# Fitting a nanobody to a helix and strand of CbiX

A surface that mixes exposed hydrophobic groups with charges poses a double problem: a binder must cover the former without stripping the latter of polar partners. The cobalamin biosynthesis protein CbiX from Verrucomicrobiota presented such a site, where a helix bearing acidic and nonpolar side chains lay beside a strand.

Target sequence: MQRKVGVVVFTHGSRVPAGNAPLLRLVEQLRQRLGTDHIEPCFMELGRPPIPAALKKLVRHGCTHIYGYALFLVPGSHLTEDIPFIFAQTLKKHPGVTWEISPALLHDPQMVEFVARHIAPVLGRE

Starting nanobody (VHH): QVQLQESGGGLVQAGDSLRLSCTTSGSTFIIGGMGWFRQAPGEEREFGASITSGGSTNYADSVKGRFTISRDNAKNTVYLQMNSLKAEDTAVYYCAAAVRRADGGNVLRLYWGQGTQVTVSS

Numbering is sequential along each chain and follows no antibody scheme. All structures and outcomes were computed, and none was checked by experiment.

At the start, the nanobody's CDR1 and CDR2 loops met target Glu81, its framework lay along the helix, and CDR3 reached the strand. Each trial mutated the current lead, initially this starting design.

## Trial 1: S53R, R100I and G104I

Binder Ser53 hydrogen-bonded to target Glu81, Arg100 rested against target Thr80, and Gly104 grazed target Pro103 and His107. Following these mutations, the target was predicted to be bound about as well as by the current lead, which was kept.

Arg53 retained only the backbone hydrogen bond, Ile100 lay against target Pro75, and Ile104 found no lasting partner. New packing, including binder Asn106 against target Pro103, may have offset the lost interactions.

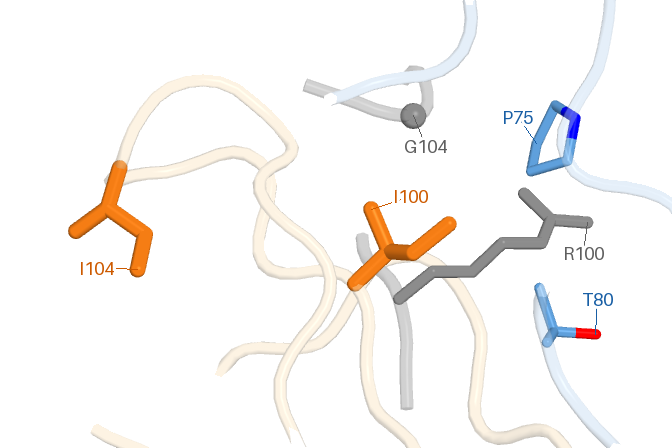
R100I and G104I with target Pro75 and Thr80, showing old side chains in gray, new ones in orange and target residues in blue. Throughout, dashed lines are the polar contacts of just the one model drawn; the text follows the consensus of the predictions, so the two can differ.

## Trial 2: G32Q and G33R

Binder Gly32 brushed target Thr80 and Glu81, and the backbone of Gly33 hydrogen-bonded to both. The variant's predicted affinity sank far below that of the current lead.

No reliable binding pose emerged. A long side chain at position 33 probably could not fit where the backbone approached the target so closely, although the mutations were not separated.

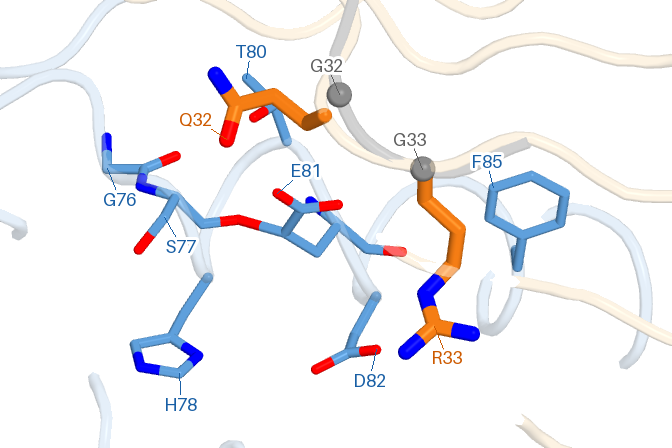
G33R and G32Q overlaid on the earlier pose, near target His78, Thr80, Glu81 and Phe85.

## Trial 3: G33Y and G104L

This trial replaced binder Gly33, bonded to target Thr80 and Glu81, and Gly104, lying loosely by target Pro103 and His107. Modelling indicated a greatly weakened interface.

The variant could not be placed with confidence. Since position 104 had accepted isoleucine, the tyrosine at position 33 was the likelier cause.

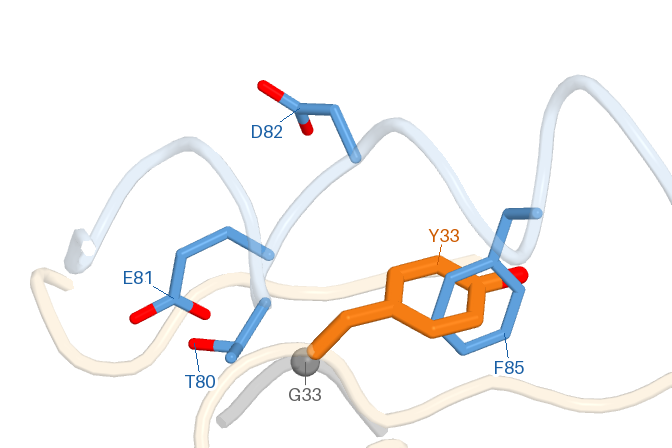
G33Y superimposed on the earlier pose, with target Thr80, Glu81, Asp82 and Phe85.

## Trial 4: A96V and A98Y

Binder Ala96 lightly touched target Phe85, while Ala98 sat against target Pro84. With both enlarged, the target was expected to be held far more weakly than by the current lead.

The complex had no dependable geometry. The added bulk may have held CDR3 away from the helix.

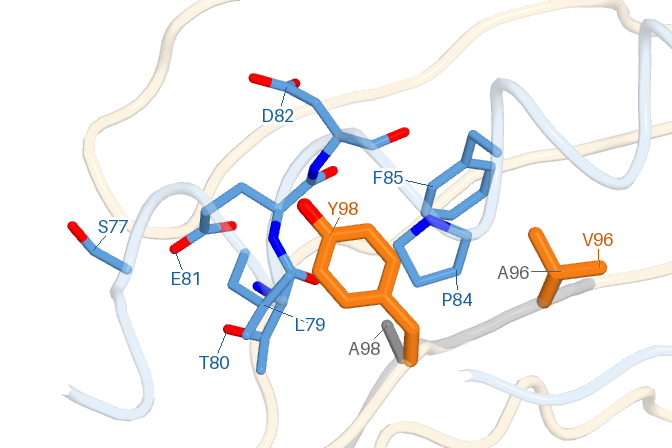
A98Y and A96V laid onto the earlier pose, near target Thr80, Glu81, Pro84 and Phe85.

## Trial 5: N58R and N106G

Binder Asn58 had no persistent contact, and Asn106 only skimmed target Pro103. Computed affinity rose above that of the current lead, and both mutations were carried forward.

Arg58 just reached target Asp82 and Ile86, while Gly106 stayed near target Pro103. A positive charge near the aspartate may have helped, as may glycine's backbone freedom, but these faint contacts did not settle the matter.

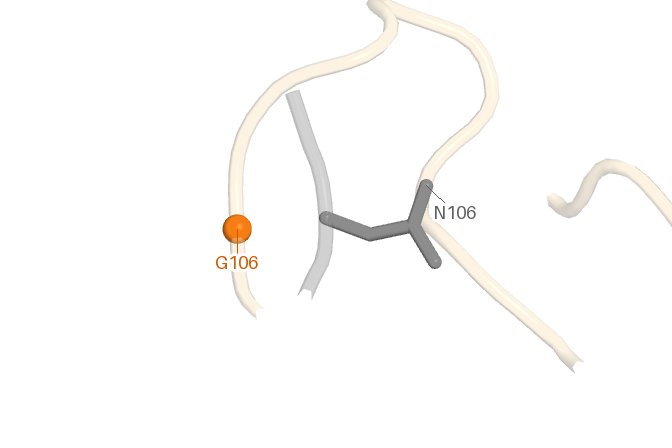
N106G, with no target residue close enough to be drawn.

## Trial 6: S50T, A98I and L110Y

Binder Ser50 lay against target Phe85, Ala98 against target Pro84, and Leu110 against both of these and target Trp99. The model indicated that the mutations severely weakened the interface.

No convincing pose was found. Three larger side chains converging on one hydrophobic patch probably overfilled it.

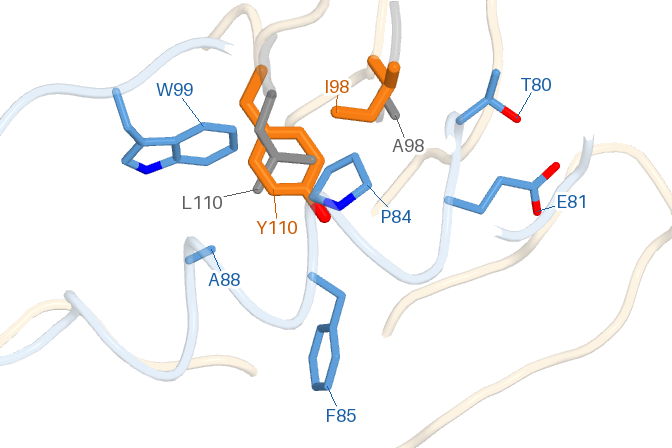
L110Y and A98I with target Pro84, Phe85, Ala88 and Trp99.

## Trial 7: S53T, V99I and V107I

Binder Ser53 hydrogen-bonded to target Glu81, Val99 lacked a steady partner, and Val107 contacted target Glu100 and Ile101. After these mutations, tighter binding was predicted, and the variant became the current lead.

Thr53 preserved the hydrogen bonds and added packing against target Glu81. Ile107 lay against target Tyr67 and Glu100, while Ile99 remained uninvolved. The gain plausibly came from covering more surface while keeping the hydroxyl group.

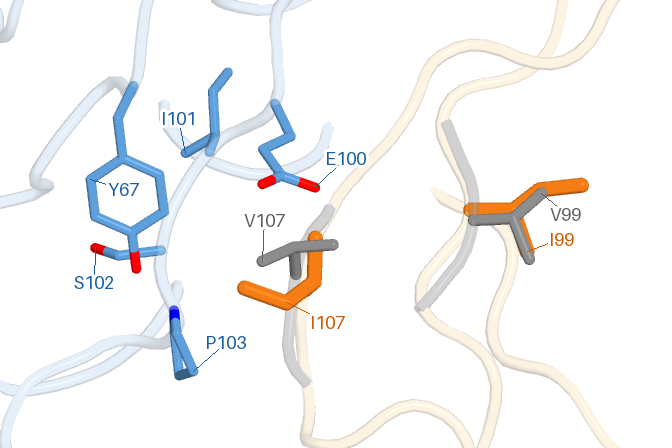
V107I and V99I with target Tyr67, Glu100, Ile101 and Pro103.

## Trial 8: G54D and G104R

Neither binder glycine made regular contact with the target. The variant's predicted affinity exceeded that of the current lead, which it replaced.

Asp54 grazed target His78, and Arg104 found no stable partner. Elsewhere, binder Arg100 gained a hydrogen bond to the backbone of target Ser102, and binder Ile107 settled against target Pro103. The benefit may therefore have been indirect, through a shift in CDR3.

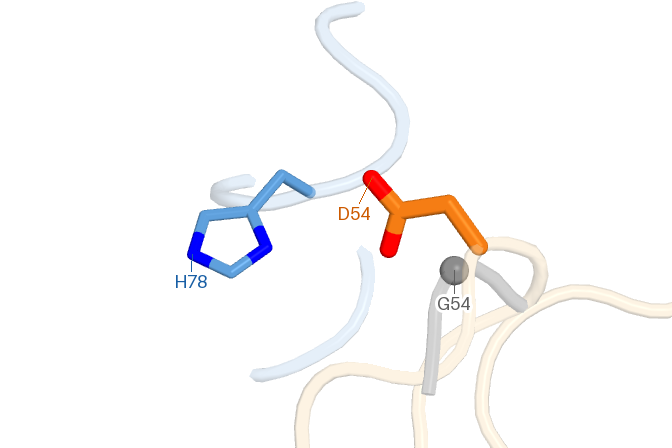
G54D beside target His78.

## Trial 9: M34L, D54Y and R100K

Binder Met34 and Asp54 brushed target Phe85 and His78, respectively, while Arg100 bonded to target Ser102. The modelled interface was much weaker than the current lead's.

Leu34 kept its marginal contact, and Tyr54 skimmed target Glu81. Lys100 lost the hydrogen bond and only grazed target Pro75 and His107. Lysine's shorter reach offered one explanation, although removing the aspartate could also have mattered.

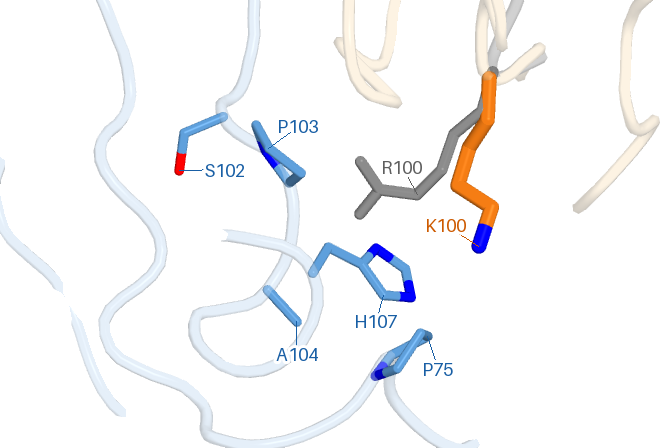
R100K with target Pro75, Ser102, Pro103 and His107.

## Trial 10: F29I, I31V and A98G

Binder Phe29 and Ile31 had no sustained contacts, whereas Ala98 pressed against target Pro84. Following these mutations, the target was predicted to be bound better, and all three entered the current lead.

Ile29 and Val31 stayed out of the interface, and Gly98 scarcely reached the proline, so contacts did not explain the gain. Less bulk at position 98 may have eased the fit, consistent with the tyrosine and isoleucine variants.

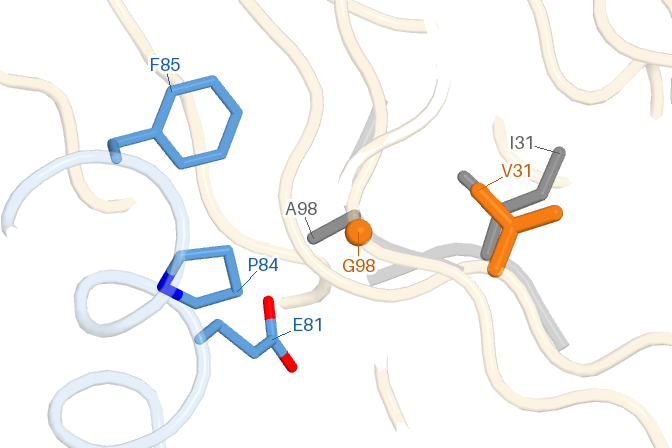
A98G and I31V with target Glu81, Pro84 and Phe85.

## Trial 11: G32R and L108Y

Binder Gly32 lightly met target Glu81. Leu108 nestled against target Pro84 and Ile101 and shared a backbone hydrogen bond with the latter. Predicted affinity fell below that of the current lead, which was retained.

Arg32 formed a salt bridge with target Glu81, and Tyr108 kept the leucine's contacts, leaving the loss unexplained. The cost of desolvating the charges or accommodating the ring may have outweighed the new interaction.

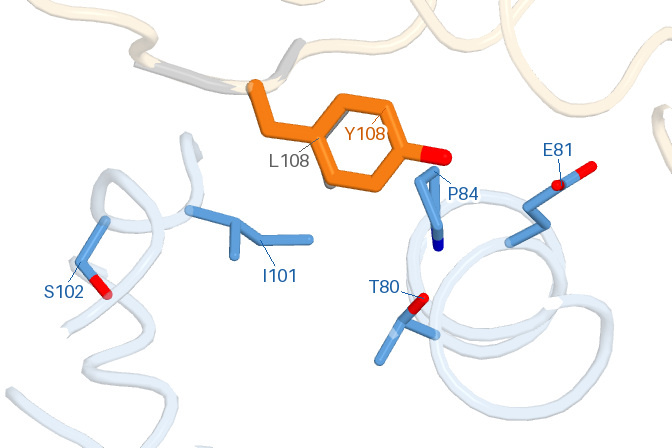
L108Y with target Thr80, Pro84 and Ile101.

## Trial 12: R58F, A96S and L110I

Binder Arg58 by now formed a salt bridge with target Asp82. Ala96 brushed target Phe85, and Leu110 covered target Pro84, Phe85 and Trp99. According to the model, the mutations weakened the interface drastically.

No trustworthy pose remained. Phenylalanine could not pair with the aspartate, serine brought polarity near an aromatic ring, and isoleucine branched closer to the backbone. Any of these could have contributed.

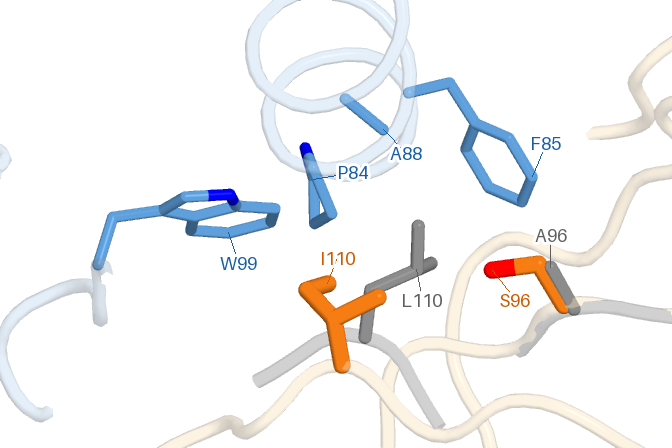
L110I and A96S overlaid on the earlier pose, with target Pro84, Phe85, Ala88 and Trp99.

## Trial 13: S56I and L108F

Binder Ser56 rested on target His78, and Leu108 on target Pro84 and Ile101. With these mutations, binding was expected to be far poorer than for the current lead.

Ile56 still met the histidine. Phe108 kept its hold on target Ile101 but exchanged target Pro84 for Pro75, and binder Arg100 lost its bond to target Ser102. Together with the tyrosine variant, this suggested that a ring suited position 108 less well than leucine, though neither was tested alone.

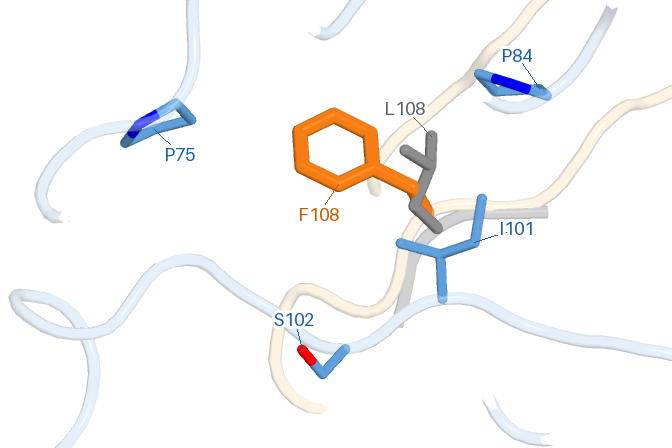
L108F with target Pro75, Pro84, Ile101 and Ser102.

## Trial 14: G32F, G105N and L110P

Binder Gly32 and Gly105 skimmed target Glu81 and Pro103, respectively, while Leu110 occupied the patch around target Phe85. The variant's computed affinity dropped far below that of the current lead.

Its placement was uncertain. Proline, which lacks both leucine's reach and a backbone NH, may have disrupted the base of CDR3, although the glycine replacements could have shared responsibility.

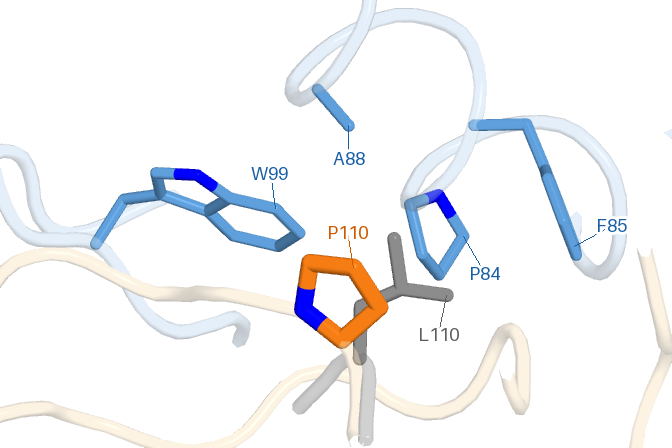
L110P laid onto the earlier pose, with target Pro84, Phe85, Ala88 and Trp99.

## Trial 15: G35F and G106T

Binder Gly35 made slight contact with target Phe85, as did Gly106 with target Ser102 and Pro103. Modelling pointed to a much weaker interface, and the current lead stood.

No well-defined complex resulted. Because position 106 had earlier accommodated asparagine, crowding between the new Phe35 and the target helix seemed the likelier cause.

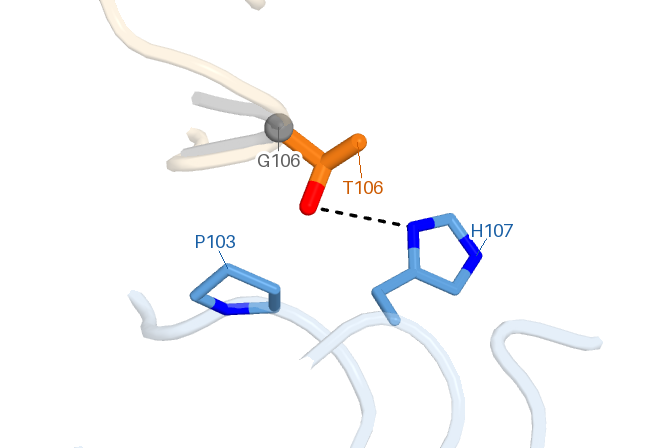
G106T with target Pro103 and His107.

## The resulting design

The best design carried F29I, I31V, S53T, G54D, N58R, A98G, V99I, G104R, N106G and V107I, and was predicted to bind far better than the starting nanobody.

Final sequence: QVQLQESGGGLVQAGDSLRLSCTTSGSTIIVGGMGWFRQAPGEEREFGASITTDGSTRYADSVKGRFTISRDNAKNTVYLQMNSLKAEDTAVYYCAAGIRRADRGGILRLYWGQGTQVTVSS

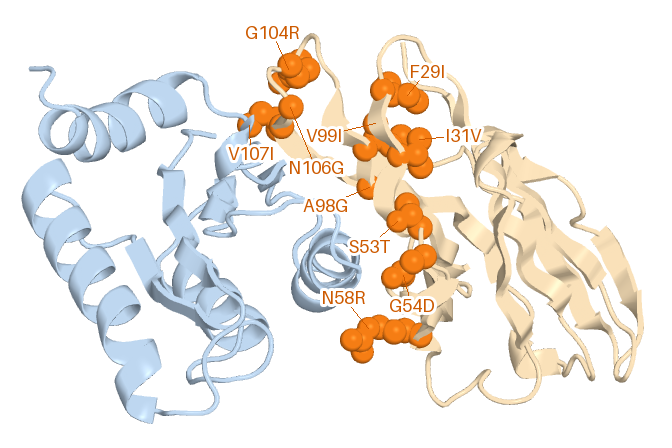
The final complex, with the target in pale blue, the binder in pale orange and side chains that differ from the start as orange spheres.

## What this site asked of a binder

The predictions favored a close hydrophobic fit over target Pro84, Phe85 and Ala88, supplied by binder Phe37, Phe47, Leu108, Leu110 and Trp112. Leu108 also paired its backbone with target Ile101, and binder Ile107 extended the packing to target Tyr67 and Pro103.

Around this core, they favored matched polar groups: a small hydroxyl residue at binder position 53 for target Glu81, arginines at 58 and 109 for target Asp82 and Glu100, arginine at 100 for the backbone of target Ser102, and glutamate at 46 for target Gln89 and Lys92.

They disfavored variants that added bulk at binder positions 33, 35 or 98, replaced Ala96 or Leu110, or placed a ring at 108. Because mutations always came in groups, these preferences remained inferences. Overall, the predictions favored keeping residues small beside the helix, preserving both leucines, and making conservative or charge-matching changes at the rim.